Q: The target is a nucleoside 2-deoxyribosyltransferase from the DPANN group: MDKLVYLAGPILGLNYKKCTDWREYAINELLKDGITGLSPMRAKEFLKKYSELVDRASKHVLNTDSGIATRDMWDVRRSGIVLFNLLDSKQVSIGTMIEYGWASAFNKPIVSVMEKKDNEKRNVHEHAIVRRLNGYRVETLEEGLTVVRALFAY

The starting binder is a nanobody: QVQLQESGGGLVQPGSSLRLSCAASGFTDISSSMHWVRQAPGKGPEWVSSIYDKSSYTNYATSVKGRFSISRDNPSKTLYLQMNSLRPEDSAVYYCARKDFSVSIYDVESYDYRGQGTQVTVSS

Backbone model:
Amino acid sequence: MDKLVYLAGPILGLNYKKCTDWREYAINELLKDGITGLSPMRAKEFLKKYSELVDRASKHVLNTDSGIATRDMWDVRRSGIVLFNLLDSKQVSIGTMIEYGWASAFNKPIVSVMEKKDNEKRNVHEHAIVRRLNGYRVETLEEGLTVVRALFAY
Amino acid sequence: QVQLQESGGGLVQPGSSLRLSCAASGFTDISSSMHWVRQAPGKGPEWVSSIYDKSSYTNYATSVKGRFSISRDNPSKTLYLQMNSLRPEDSAVYYCARKDFSVSIYDVESYDYRGQGTQVTVSS
Repeated sequence: MDKLVYLAGPILGLNYKKCTDWREYAINELLKDGITGLSPMRAKEFLKKYSELVDRASKHVLNTDSGIATRDMWDVRRSGIVLFNLLDSKQVSIGTMIEYGWASAFNKPIVSVMEKKDNEKRNVHEHAIVRRLNGYRVETLEEGLTVVRALFAY
Repeated sequence: QVQLQESGGGLVQPGSSLRLSCAASGFTDISSSMHWVRQAPGKGPEWVSSIYDKSSYTNYATSVKGRFSISRDNPSKTLYLQMNSLRPEDSAVYYCARKDFSVSIYDVESYDYRGQGTQVTVSS
């Protein structure tokens, strides 16, 4: 039985490295425990050439509107856990919040990584629904990975 | 293409420390993850450690965690591996590598080896 975690978090408005560095790290940390991390950036290396990831027309099958929506929903549905890295968010990510709704509707454990509610710089994703629907809220990526490992233990 | 040149190996006693260096040339942008991989005689390649550009993201094979420390100096394009409390089972040729198209540390064919490696031998 495959242990799958979808690695959700903002993409639009960020550069490629900011989207991929933490996901690469997480994937390889989780592999130590036989857990497969699913990145929404996988097989999209053609995006490396852009200085900023924005909503733009694309002929690539994985980067059309329906290609993005289809694979992202499939990844959430087939994952055992969804991890949301919301740290240091500059703007609200509509796509990430839709995936949050999917994860909740599909009864997936939600692990949210975000600053404390009363943090001096309030996270832009702080919202009653986001707070109500997470199963676990932690403040660092490493704590999030620890929760993921614990949930897949046996 | 990118040249990767490893140095700093040697013959040491158990419990010793060594610091390996890997000098990258040919590219000014080293924003990709960098990895240390070792190969002992008669064995396949073994992943040791990785660093992802922000330097706060580092990971280690279980066999070396707590003893080895990976670091990078971006201005000099140099990757380091500090190896403390060396053991005979750490004896191997150590390579630094980039990955081109796979993020998996276990996909040994995705490592881009461009150097000769540096020999580390730990024996009494």

Where do they meet?

A: On a helical surface running from target K17 to K32, with both chains numbered sequentially rather than by an antibody scheme. Among the binder's loops, CDR1 reaches target K17, CDR2 covers the area around target D21 and Y25, and CDR3 lies along target E24, I27, N28 and L31. All structures and binding outcomes here are computed, not measured.

Q: The start is our first working design. Is K54G in the binder beneficial, detrimental or neutral?

A: Detrimental, by prediction. This CDR2 lysine has no consistent contact with the target, yet with glycine the binder cannot be placed reliably. The contacts don't explain the loss, and K54 stays.

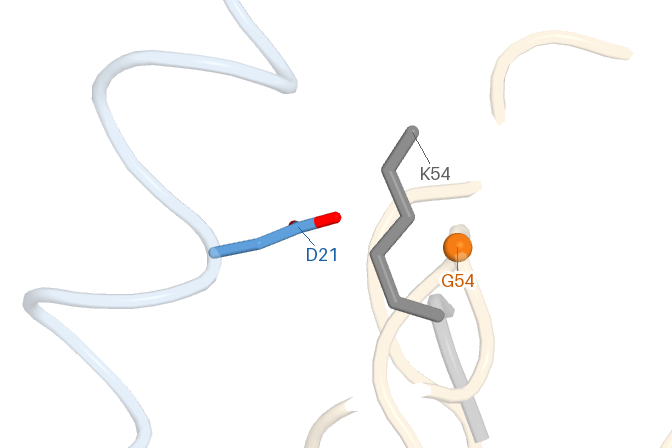
K54G beside target D21, with the old side chain in gray, the new one in orange and target residues in blue. In every panel, a dashed line is a polar contact in that particular model; a bond that most other predictions lack is treated as absent in the text.

Q: How would you tag the variant with D100G, F101V, V103I and Y106R: better, worse or tie?

A: Predicted far worse, so it is dropped. All four are in CDR3. Binder D100 and F101 have no regular partners, but V103 rests against target E24 and I27, with a backbone hydrogen bond to N28, and binder Y106 covers target L31. The variant has no dependable binding geometry, and no single replacement can be blamed.

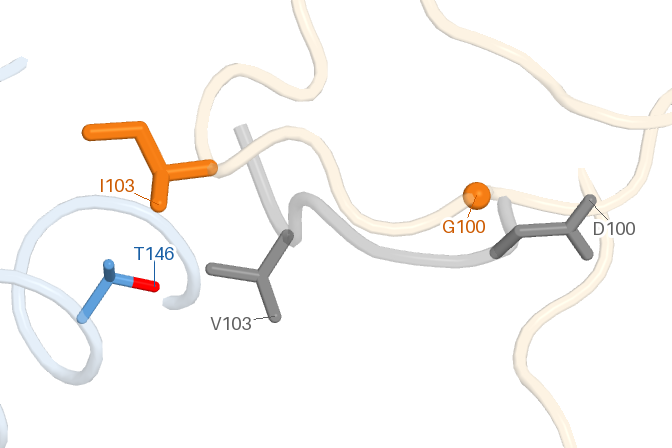
V103I and D100G with target T146, the old binder overlaid on the new pose.

Q: Any binding penalty from Y52R?

A: Yes, a large predicted one. In CDR2, Y52 lies against target E24 and Y25 and hydrogen-bonds to N28. With arginine, the binder's placement becomes uncertain. A flexible, charged chain probably cannot stand in for a flat ring tipped with a hydroxyl, so tyrosine stays.

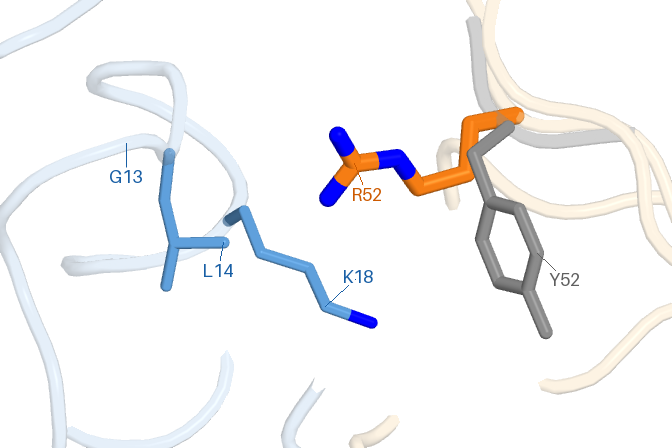
Y52R with target G13, L14 and K18, the old binder overlaid on the new pose.

Q: Is the D53K variant a stronger or weaker binder than the working design?

A: Much weaker, as modelled. D53 in CDR2 forms a salt bridge with target K17, although it also sits against the like-charged target D21. Lysine leaves no convincing complex and is discarded. Repulsion from K17 may outweigh any attraction to D21, or the longer chain may not fit.

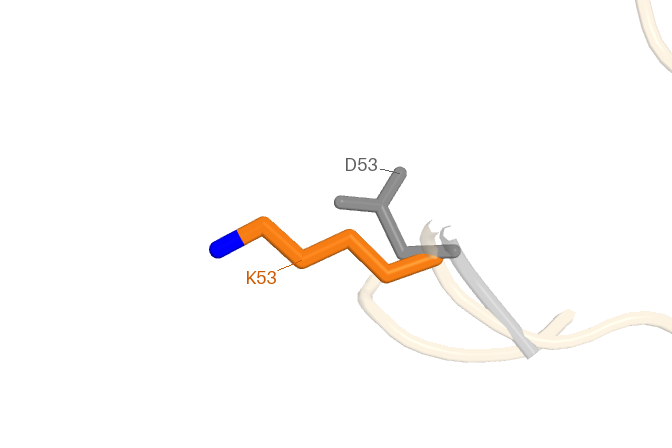
D53K, the old binder overlaid on the new pose, with no target residue near enough to draw.

Q: Choose a label for Y106W: beneficial, detrimental or neutral.

A: Strongly detrimental in the prediction. The CDR3 tyrosine leans on target L31, and with tryptophan the binder finds no clear seat. Being aromatic is apparently not enough here: the ring's size or the hydroxyl may matter too.

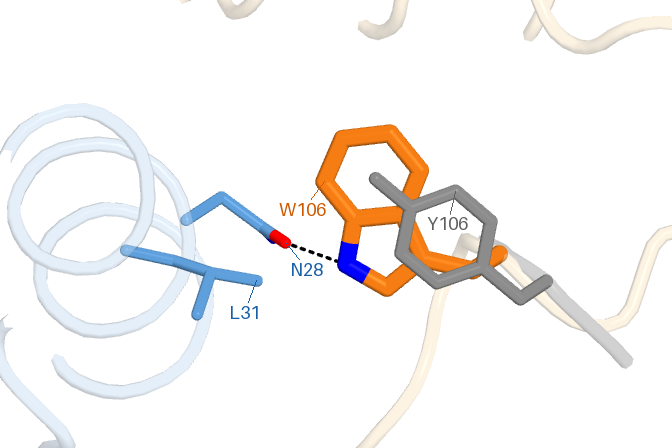
Y106W with target N28 and L31, the old binder overlaid on the new pose.

Q: And Y106A: better, worse or tie?

A: Computed to be far worse. Alanine removes the ring that meets target L31, and again the complex is poorly defined. Losses with both a larger and a smaller side chain suggest a specific fit for tyrosine, which remains.

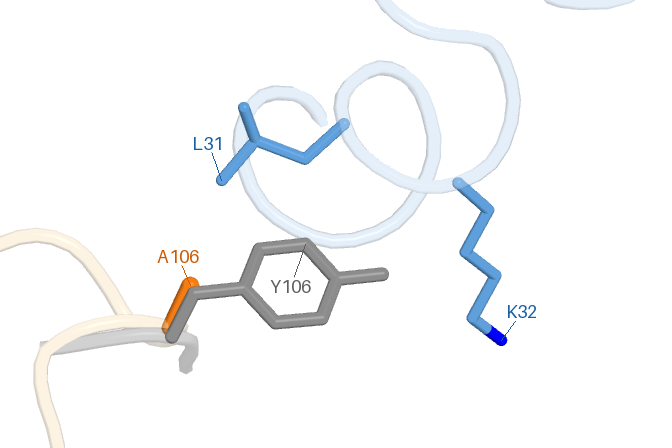
Y106A with target L31 and K32.

Q: Does I105S carry any binding penalty?

A: Yes, a penalty is predicted. I105 in CDR3 nestles against target N28 and hydrogen-bonds to it through the backbone. Serine could in principle keep that bond, but the variant's position is uncertain. Isoleucine stays, its bulk perhaps helping to seat the loop.

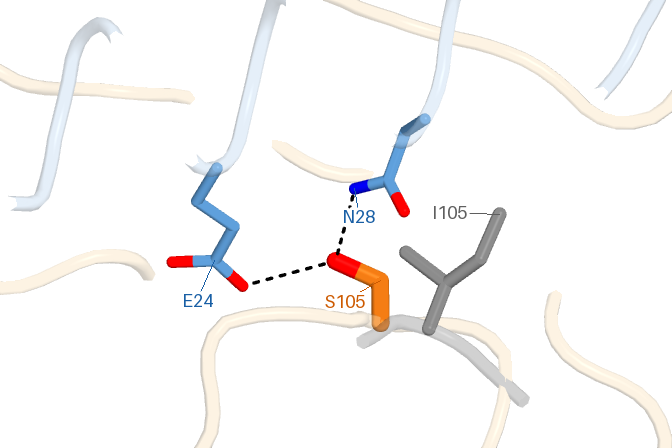
I105S with target E24 and N28, the old binder overlaid on the new pose.

Q: Does S104N make a stronger or weaker binder?

A: Stronger, by prediction, and it enters the working design. Serine and asparagine alike only graze target N28 and L31 from this CDR3 position. The differences appear nearby: binder Y106 now lies against target N28 and hydrogen-bonds to its backbone, while binder V103 loses target I27. The benefit may therefore be indirect, through the way the loop sits.

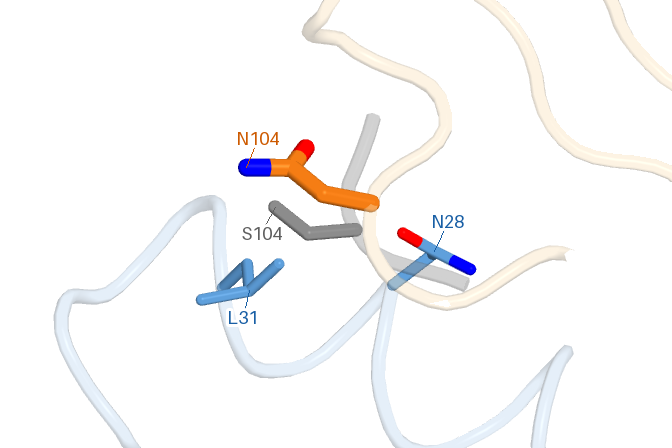
S104N with target N28 and L31.

Q: Which label fits Y52K, Y57M, N104F and Y106H together: beneficial, detrimental or neutral?

A: Heavily detrimental, as computed, and none is kept. Besides the lightly engaged N104, the binder gives up three interface tyrosines. Y52 meets target D21, E24, Y25 and N28; Y57, also in CDR2, meets target D21, W22, Y25 and L141; and Y106 meets target N28, L31 and K32. No reliable arrangement remains. Losing those broad rings is a plausible cause, though their effects cannot be separated.

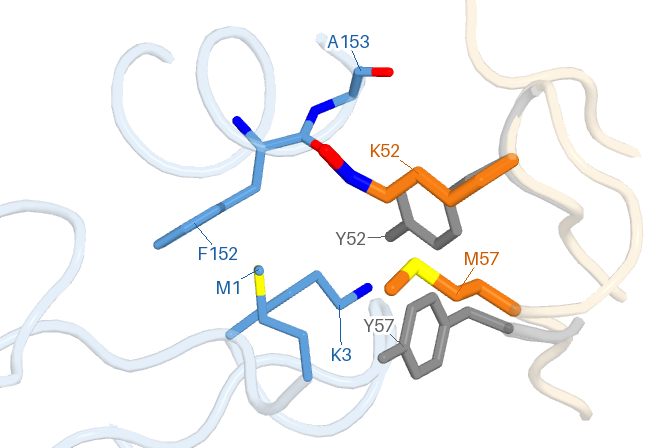
Y52K and Y57M with target M1, K3, F152 and A153, the old binder overlaid on the new pose.

Q: Tag the variant with I30P, S31T, F101L and Y106R: better, worse or tie.

A: Far worse in the model, so it is set aside. In CDR1, I30 has no lasting contact and S31 only brushes target K17 and K48. Binder F101 is also unengaged. That makes Y106R, which removes the ring at target N28, L31 and K32, the natural suspect. But the new complex is unresolved, and proline could also distort CDR1.

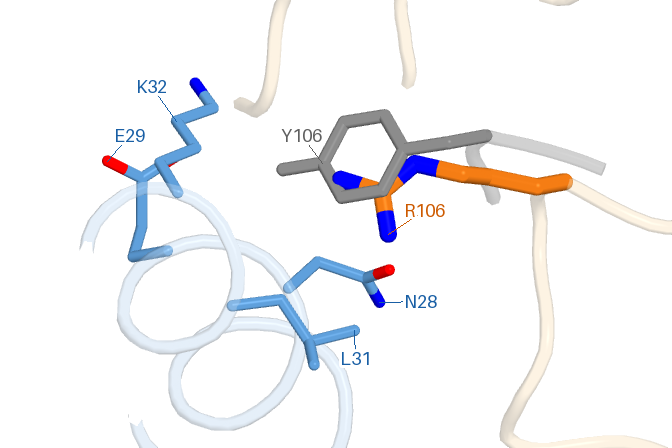
Y106R with target N28, E29, L31 and K32.

Q: Any binding penalty from combining I30D, D53G, K54G and F101Y?

A: None; it's a predicted bonus, and all four join the working design. Where F101 has no stable partner, Y101 settles against target T20, E24 and R42, with a hydrogen bond to S39 and a backbone one to E24. Its hydroxyl plausibly suits this polar patch. D53G gives up close contact with target K17 but removes a negative charge beside target D21. Both glycines only skim the surface, and binder position 30 still has no regular contact.

Elsewhere, binder S33 and S102 gain hydrogen bonds to target E24, and binder N59 meets target E29. Binder Y52 loses target D21, and binder Y106 loses target N28. No one replacement earns the credit, and K54G alone is unfavorable in the starting design, so context may matter.

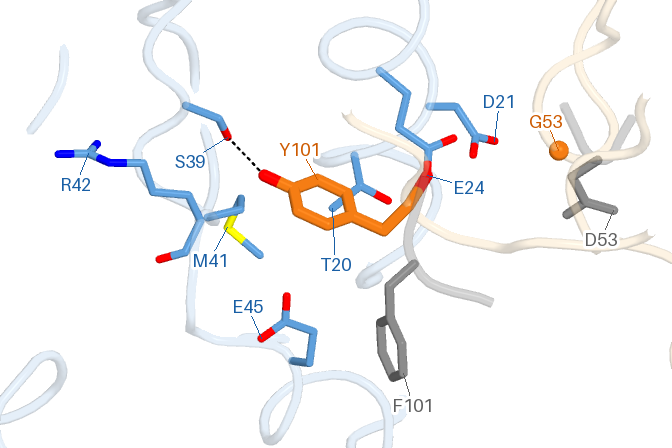
F101Y and D53G with target T20, D21, E24, S39, M41, R42 and E45.

Q: Is the Y106S variant stronger or weaker than this working design?

A: Predicted to be much weaker. Binder Y106 still rests on target L31, and with serine no trustworthy placement emerges. A hydroxyl without the ring seems insufficient, so tyrosine is retained.

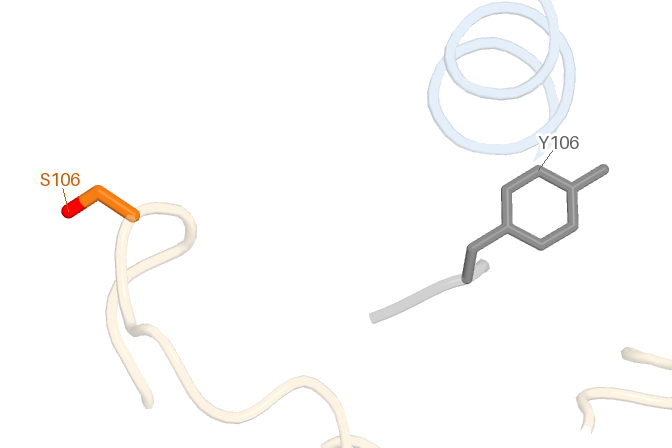
Y106S, the old binder overlaid on the new pose, with no target residue near enough to draw.

Q: Would you label Y52V beneficial, detrimental or neutral?

A: Detrimental, as modelled, and it is not adopted. Valine touches target D21 and E24 but loses the tyrosine's contact with target Y25 and its hydrogen bond to N28. Binder N59 also parts from target E29. As with arginine, the result suggests this position needs tyrosine's combination of ring and polar tip.

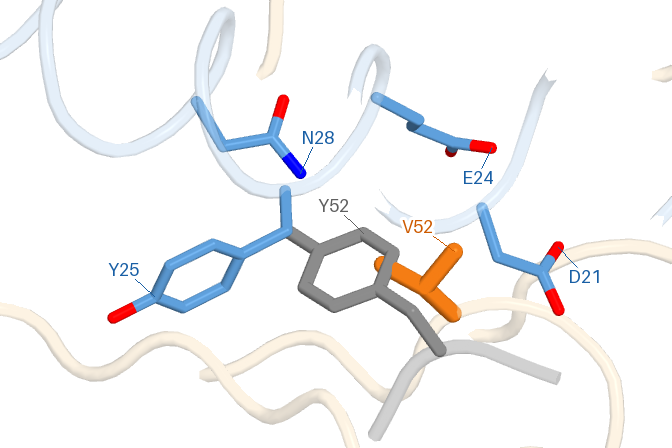
Y52V with target D21, E24, Y25 and N28.

Q: Better, worse or tie for G54H?

A: A predicted tie. The CDR2 glycine just reaches target D21, whereas histidine lies against target K17. An added contact need not bring a net gain, and glycine stays.

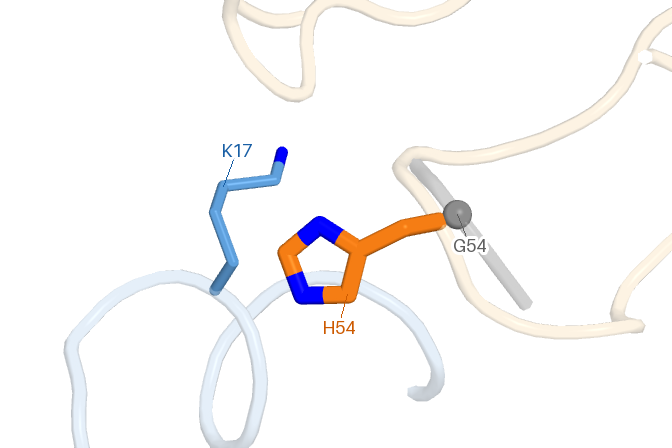
G54H with target K17.

Q: Is there a binding penalty from G53A, Y101L, S102G and I105F?

A: Yes, a large one is expected, and the set is dropped. Binder L101 touches only target E45, losing the tyrosine's network with target T20, E24, S39 and R42. Binder G102 loses serine's backbone bonds to target E24 and N28, and binder S33 also lets go of E24.

Meanwhile, binder A53 meets target K17, and binder F105 preserves the contacts with target N28. Binder Y52 gains contacts with target D21 and the E24 backbone, and binder V103 bonds to target N28, without rescuing the variant. The damage probably lies at 101 and 102, though neither is isolated.

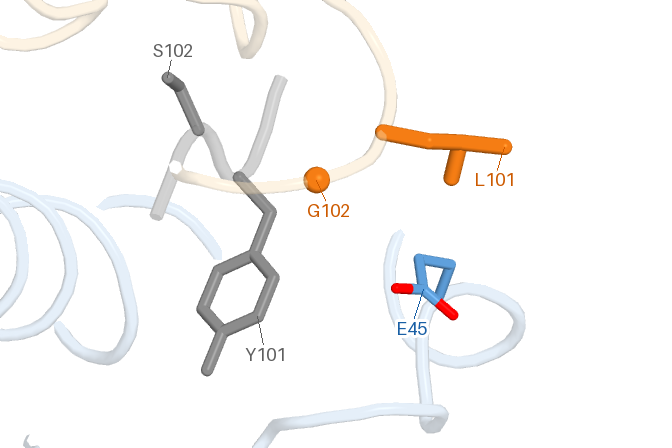
Y101L and S102G with target E45, the old binder overlaid on the new pose.

Q: Is the binder stronger or weaker with S55G?

A: Stronger in the prediction, so this becomes the working design. Either residue at this CDR2 position makes only glancing contact with target D21. Around it, however, binder G53 gains a backbone hydrogen bond to that aspartate, binder Y52 closes against it, and binder S31 meets target K48. Binder S33, W47 and N59 lose target E24, K32 and E29, respectively. Glycine's backbone freedom may let the loop fit the helix more closely.

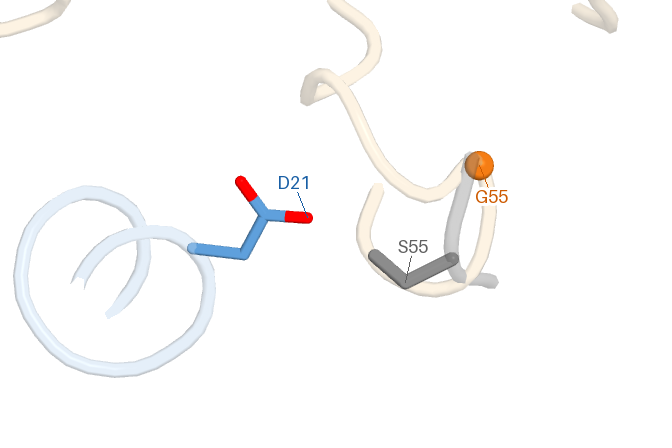
S55G with target D21.

Q: Pick a label for Y52N, G53R, T58M and S102Y: beneficial, detrimental or neutral.

A: Severely detrimental, by prediction, and none carries forward. Binder T58 in CDR2 hardly reaches target Y25, but the others are well engaged: Y52 with target D21, E24, Y25 and N28, G53 with target D21, and S102 with target E24 and N28. The variant has no settled geometry. Removing a ring while crowding two small positions could explain that.

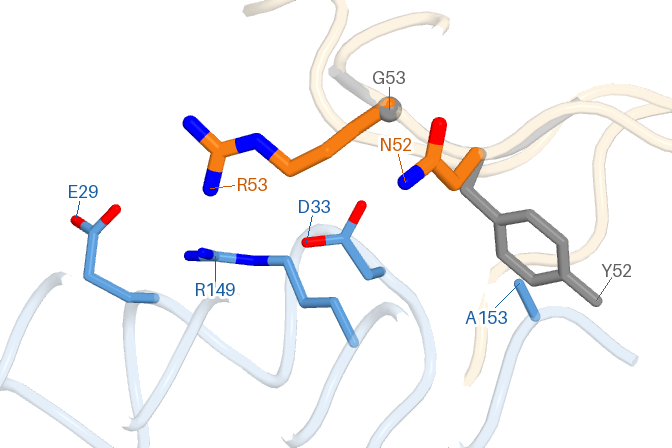
Y52N and G53R with target E29, D33, R149 and A153, the old binder overlaid on the new pose.

Q: What tag does S56R get: better, worse or tie?

A: A tie, as computed. S56 in CDR2 has no persistent partner, while arginine forms a salt bridge with target D88. Such a pairing may only just repay the cost of shedding water and fixing a long side chain. Serine stays.

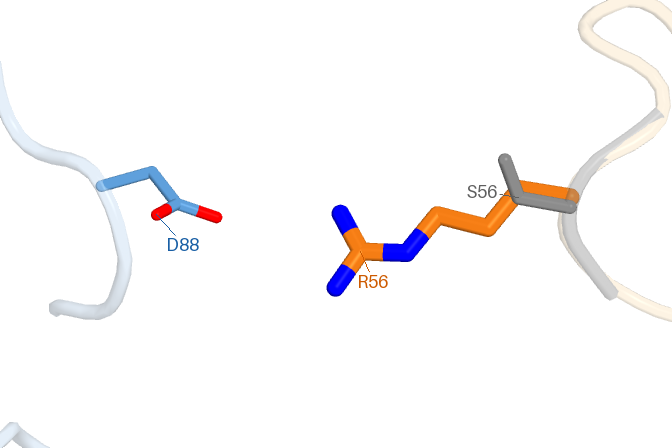
S56R with target D88.

Q: Which design is best overall?

A: The one carrying I30D, D53G, K54G, S55G, F101Y and S104N: QVQLQESGGGLVQPGSSLRLSCAASGFTDDSSSMHWVRQAPGKGPEWVSSIYGGGSYTNYATSVKGRFSISRDNPSKTLYLQMNSLRPEDSAVYYCARKDYSVNIYDVESYDYRGQGTQVTVSS

It is predicted to bind far better than the start, with a confidently modelled interface. Some contacts differ in this final model: binder D30 forms a salt bridge with target K17, and binder Y101 lies against target R42 and E45, so its bond to target S39 is less certain.

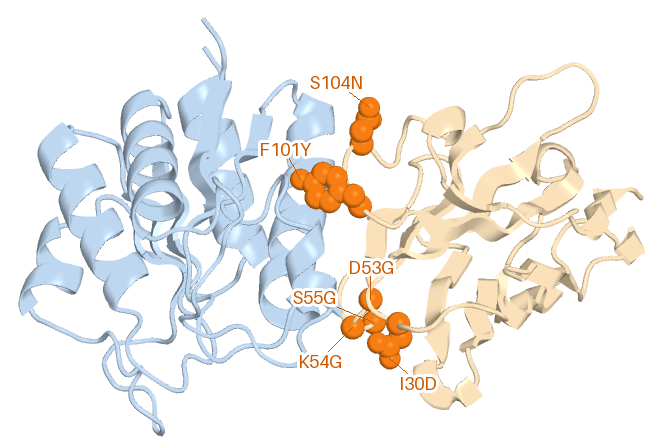
The final complex, with the target pale blue, the binder pale orange and side chains that differ from the start as orange spheres.

Q: What does this target want from a binder?

A: The predictions favor tyrosines spread along its helix: binder Y52 over target E24 and Y25, bonding to N28; binder Y57 by target W22 and Y25; and binder Y106 on target L31. Single replacements support 52 and 106, while the case for Y57, and for Y101 beside target R42, rests on contacts and combined changes.

They also favor close backbone contact. Glycines at binder 53 to 55 accompany hydrogen bonds to target D21, while binder S102, N104 and I105 offer their backbones to target N28. They disfavor replacing Y52 or Y106, putting lysine at 53 or shrinking I105 to serine, and they give no clear reward for the extra contacts of histidine at 54 or arginine at 56.